# Side-chain swaps in a minibinder against a Branchiostoma DUF985 protein

The target was a DUF985 domain-containing protein from Branchiostoma.

Target sequence: MVISAGMYVAAIVTAERMDRNIVKTMNKSGFHQLVELYNMQKHPEGGWFKESFRSSVHFQTTEDIKDGTESAAATVCYYLLPEDVLSTWRRLTSDEIWLHQDGGCLKIHMIDANGVYSTAVLGSTLEHREAKYEVLVPAGVWGAAEVMYGGEFTLISCVVAPGRHGKLLNSKL

Starting binder: MADSGLLASFDVEIDGKTYRADLIRFTGRRPRYQLFLVDLDEGGLEAFEIESEDPDKEYTKQSEKRAEAERLLDRLLAELAR

All structures, and every verdict on whether a swap strengthened, weakened or preserved binding, were computed rather than measured.

## p.Phe36Gly

Binder Phe36, on strand 3, lay against target Trp89 and Ile111. With glycine there, the candidate ranked far higher and became the reference, the best design so far and the basis for further swaps. Gly36 made no lasting contact, but binder Val38 reached Ile111, Leu45 reached Trp89, and the Gly43 backbone hydrogen-bonded to target Trp142. Removing the ring probably let these neighbours settle onto the target.

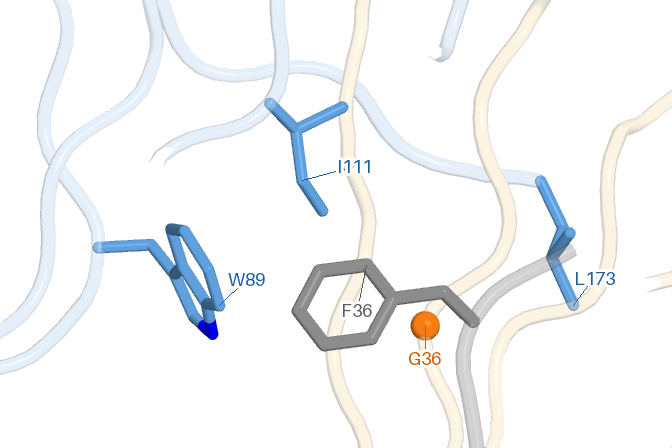
The p.Phe36Gly site, with the old residue gray, the new one orange, and target Trp89, Ile111 and Leu173 blue. Dashes in these pictures mark polar contacts in a single prediction; a bond that most other predictions lack is treated as absent in the text.

## p.Leu45Glu

The binder's loop residue Leu45 touched target Trp89, Ile111 and Trp142. Glutamate was predicted to be strongly deleterious. No reliable pose emerged, though in the reference's arrangement a carboxylate would presumably have been costly to bury against these hydrophobic residues.

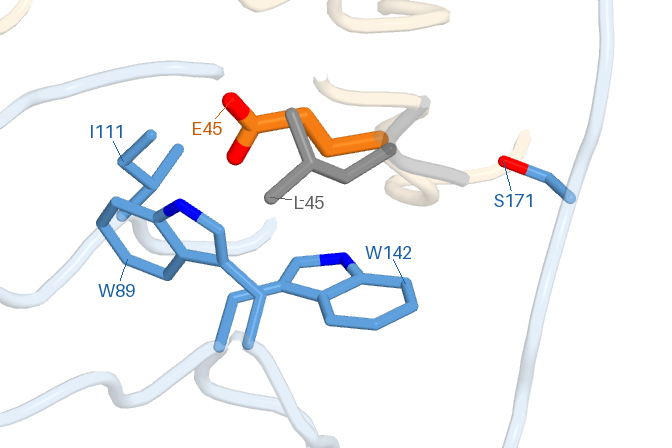
The p.Leu45Glu variant laid onto the earlier pose, with target Trp89, Ile111 and Trp142.

## p.Glu49Val

Glu49, on binder strand 4, had no stable partner. The valine candidate ranked lower. Val49 only grazed target Leu173, the pose shifted, and binder Gly43 lost its backbone hydrogen bonds to target Arg91 and Trp142, which may explain the decline.

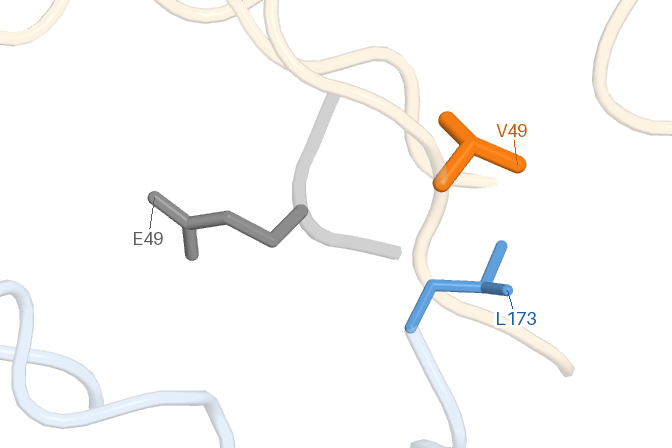
The p.Glu49Val swap near target Leu173, with the old binder laid onto the new pose.

## p.Asp22Asn

Asp22, on binder strand 2, brushed target Ile111. Asparagine was predicted to be neutral and was not kept. Its amide hydrogen-bonded to the backbone of target Gly115, while binder Val38 moved from Ile111 to Gly115, apparently an even trade.

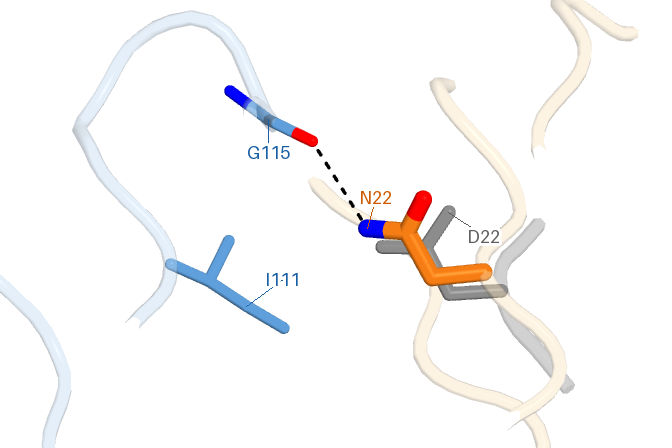
The p.Asp22Asn swap with target Ile111 and Gly115.

## p.Thr27Val and p.Leu45Val

In the binder's loops, Thr27 bonded through its backbone to target Glu146, and Leu45 covered target Trp89, Ile111 and Trp142. The double-valine candidate was expected to be a much weaker binder. Val27 kept the backbone bond, but Val45 fell short of Trp89, and binder Arg29 lost its salt bridge to target Asp84. Either loss could have mattered, and neither swap was tested alone.

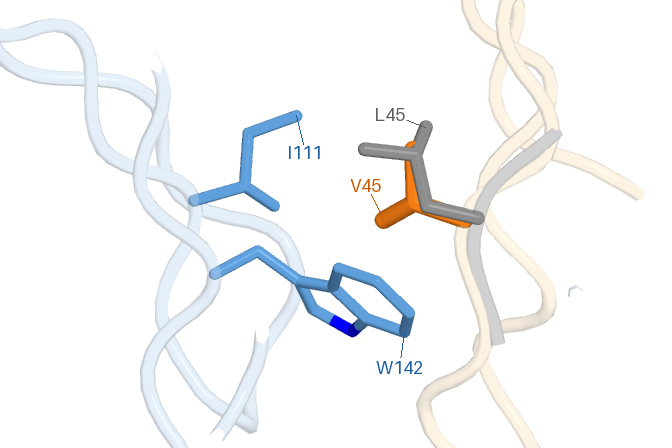
The p.Leu45Val swap with target Ile111 and Trp142, the old binder laid onto the new pose.

## p.Ile24Thr

Ile24, on binder strand 2, rested against target Trp89 and Tyr117. Threonine ranked lower. It only skimmed target His109 and Tyr117, suggesting that a smaller, polar side chain filled this aromatic patch poorly.

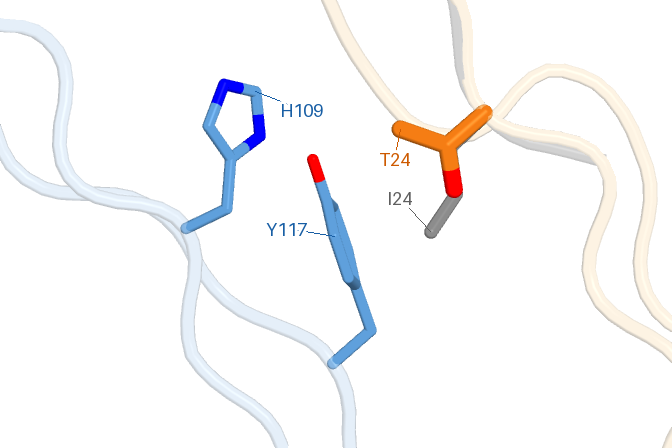
The p.Ile24Thr swap with target His109 and Tyr117, the old binder laid onto the new pose.

## p.Met1Leu

The binder's N-terminal Met1 leaned on target Tyr149. Leucine left the ranking essentially unchanged, and the reference stood. Leu1 found no persistent partner, so this contact seemed dispensable.

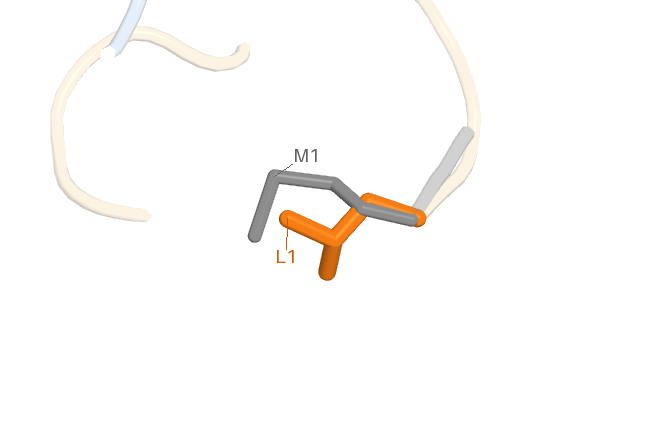
The p.Met1Leu swap, with the old binder laid onto the new pose and no target residue near enough to draw.

## p.Asp22Ser and p.Arg29Phe

Binder Asp22 lightly touched target Ile111, and loop residue Arg29 formed a salt bridge with target Asp84. Together, the swaps were predicted to be neutral and were not retained. Ser22 grazed target Gly115, while Phe29 lay along target Glu83 and Asp84, perhaps making up in packing for the lost charge pair.

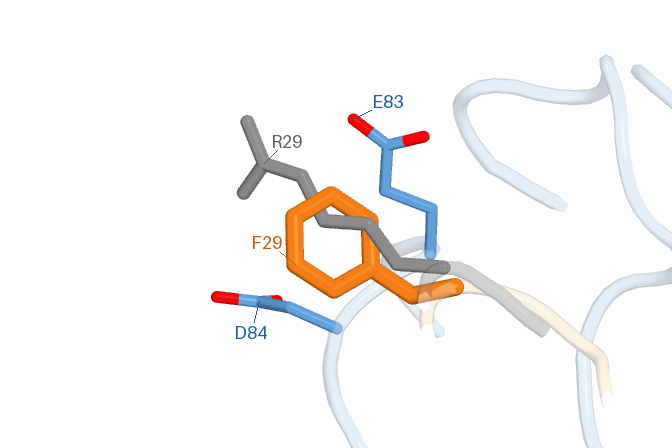
The p.Arg29Phe swap with target Glu83 and Asp84.

## p.Phe26Met and p.Ala47Ile

Binder Phe26, in a loop, nestled against target Leu86, His109 and Glu146, while Ala47 on strand 4 just reached target Trp89. This candidate was expected to be a weaker binder. Met26 kept the ring's partners and both new side chains met Trp89, but binder Gly43 lost its bond to target Trp142, and binder Val38 left target Ile111. The new packing may have displaced more useful contacts.

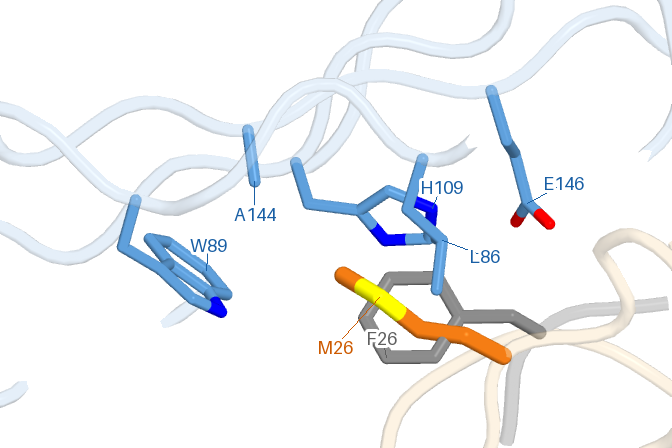
The p.Phe26Met swap with target Leu86, Trp89, His109 and Glu146.

## p.Gln34Lys

Gln34, on binder strand 3, hydrogen-bonded to target Trp89. Lysine was predicted to be deleterious. It lay against target Leu86 instead, and binder Gly43 lost its backbone bonds to the target. Lysine's side chain cannot accept a hydrogen bond from the indole NH, a plausible cause.

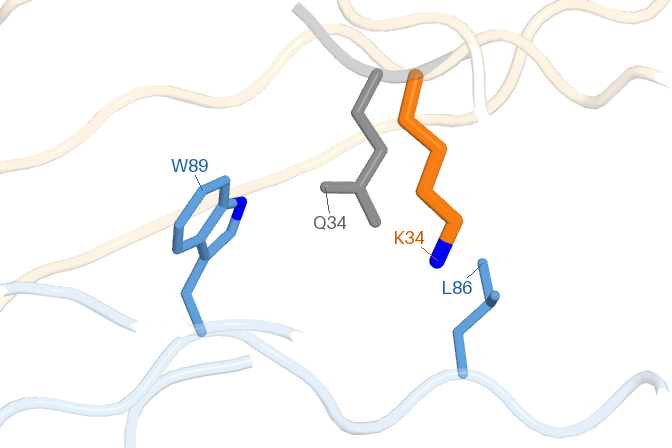
The p.Gln34Lys swap with target Leu86 and Trp89.

## p.Val38Thr and p.Phe48Leu

Val38, on binder strand 3, contacted target Ile111, whereas Phe48 on strand 4 had no regular partner. The pair ranked lower. Thr38 only brushed target Ile111 and Gly115, and Leu48 stayed uninvolved. Lost hydrophobic contact was a likely cause, though an effect of Leu48 on the binder's fold could not be excluded.

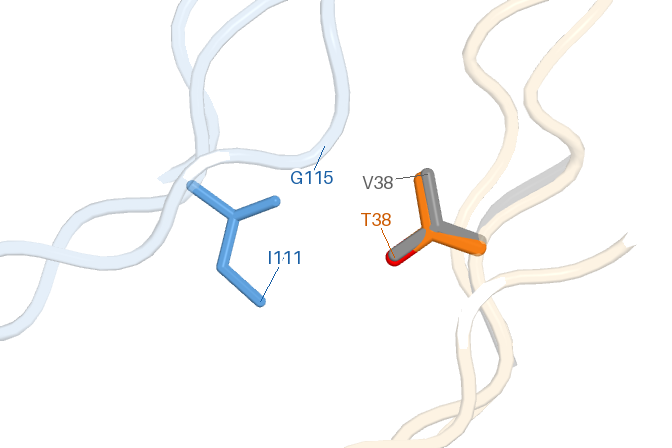
The p.Val38Thr swap with target Ile111 and Gly115.

## p.Gln34Tyr

Tyrosine replaced binder Gln34, the hydrogen-bond partner of target Trp89. The candidate ranked far lower. Like lysine, Tyr34 settled on target Leu86 without making that bond, and its rigid ring was perhaps harder to accommodate.

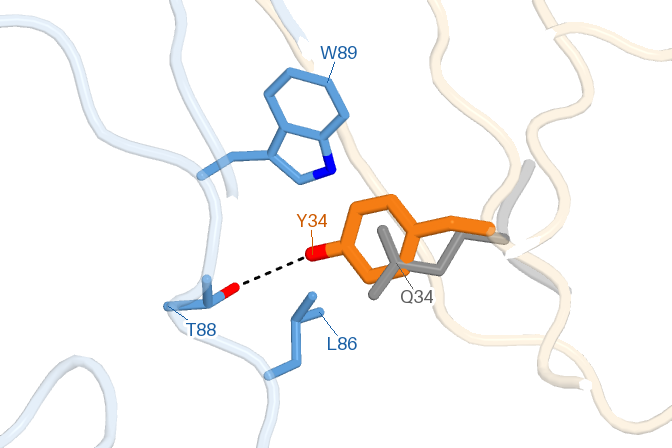
The p.Gln34Tyr swap with target Leu86, Thr88 and Trp89.

## p.Gly28Ser and p.Val38Ile

The binder's loop residue Gly28 made a backbone hydrogen bond to target Glu146, and Val38 sat on target Ile111. The combination was predicted to be beneficial and became the reference. Ser28 kept that bond, packed against Glu146 and added hydrogen bonds to the backbones of target Glu83 and Val147, while Ile38 stayed on Ile111. The new hydroxyl, the larger hydrophobic group or both could have helped.

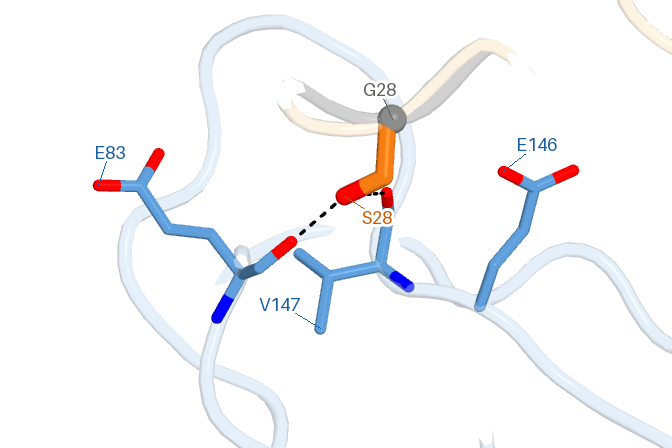
The p.Gly28Ser swap with target Glu83, Glu146 and Val147.

## p.Ile24Thr and p.Arg32Ala

Binder Ile24 still contacted target Trp89 and Tyr117, and loop residue Arg32 skimmed target Asp84 and Leu86. Swapping both was expected to give a weaker binder. Thr24 again only grazed target His109 and Tyr117, Ala32 had no stable contact, and in a shifted pose binder Ser28 lost its bonds to the target backbone. Since Thr24 had ranked lower alone, it probably contributed here.

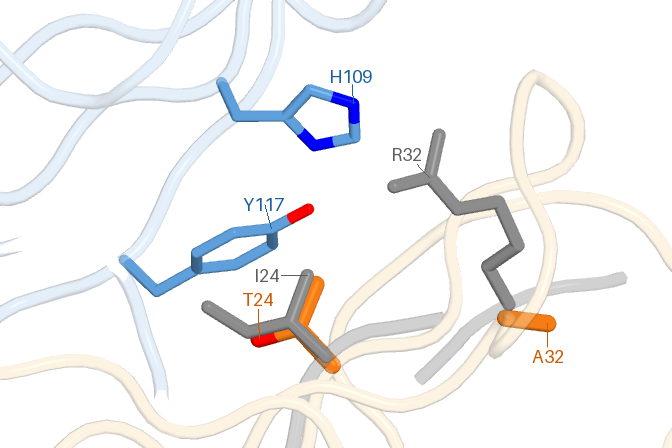
The p.Ile24Thr and p.Arg32Ala swaps with target His109 and Tyr117, the old binder laid onto the new pose.

## p.Asp22Tyr and p.Gly36Phe

Binder Asp22 made glancing contact with target Ile111, Gly115 and Tyr117, while Gly36 had no consistent partner. This candidate, which restored the original Phe36, ranked higher and became the reference. The pose shifted: Tyr22 packed against all three residues and hydrogen-bonded to the Gly115 backbone, and Phe36 met target Trp89, Ile111 and Trp142. The value of a ring at position 36 thus seemed to depend on its neighbours, although Tyr22 might instead have outweighed a continuing cost.

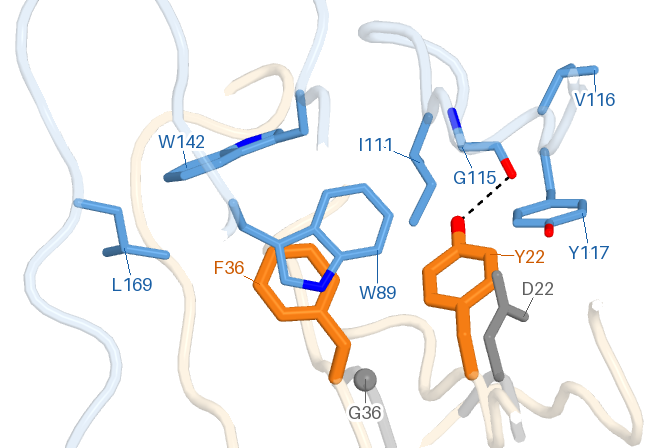
The p.Asp22Tyr and p.Gly36Phe swaps with target Trp89, Ile111, Gly115, Tyr117 and Trp142.

## p.Leu45Glu and p.Glu49Val

Binder Leu45 now rested on target Arg91, and Glu49 hydrogen-bonded to target Ser171. Though each swap had ranked lower before, together they were predicted to be neutral, and the reference stood. Glu45 touched target Leu169, while Val49 met Ser171 and made a main-chain hydrogen bond with target Lys172. Position 45 had left the hydrophobic patch, which probably made a charge tolerable.

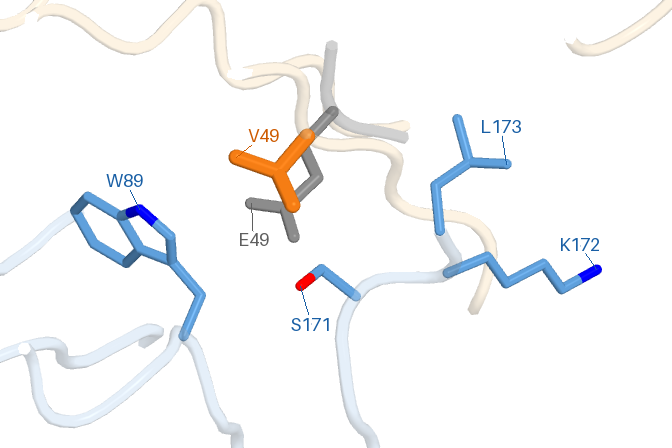
The p.Glu49Val swap with target Trp89, Ser171, Lys172 and Leu173.

## The design with p.Asp22Tyr, p.Gly28Ser and p.Val38Ile

The best design carried these three net swaps, had a confidently modelled interface, and was expected to be a much stronger binder than the start.

Final binder: MADSGLLASFDVEIDGKTYRAYLIRFTSRRPRYQLFLIDLDEGGLEAFEIESEDPDKEYTKQSEKRAEAERLLDRLLAELAR

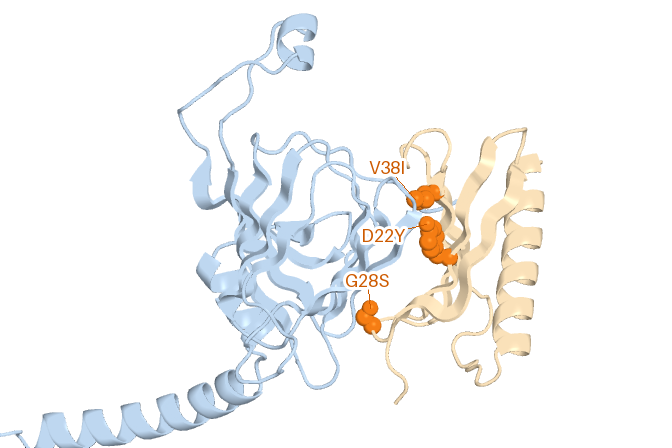
The final complex, with the target pale blue, the binder pale orange and side chains differing from the start as orange spheres.

The predictions favored hydrophobic cover for target Trp89, Ile111, Tyr117 and Trp142, supplied by binder Tyr22, Ile24, Phe36 and Ile38. Beside this patch they favored binder Phe26 against target Leu86 and His109, binder Gln34 hydrogen-bonding to Trp89, and a loop with small polar residues at 27 and 28 bonding to target Glu146.

They disfavored threonine at binder position 24 and lysine or tyrosine at 34, as well as Met26 and Thr38, though these two were tested only in paired swaps. Positions 36 and 45 appeared to depend on context: glycine at 36 was much preferred in the starting design, and a charge at 45 was best avoided while that residue faced the target's tryptophans.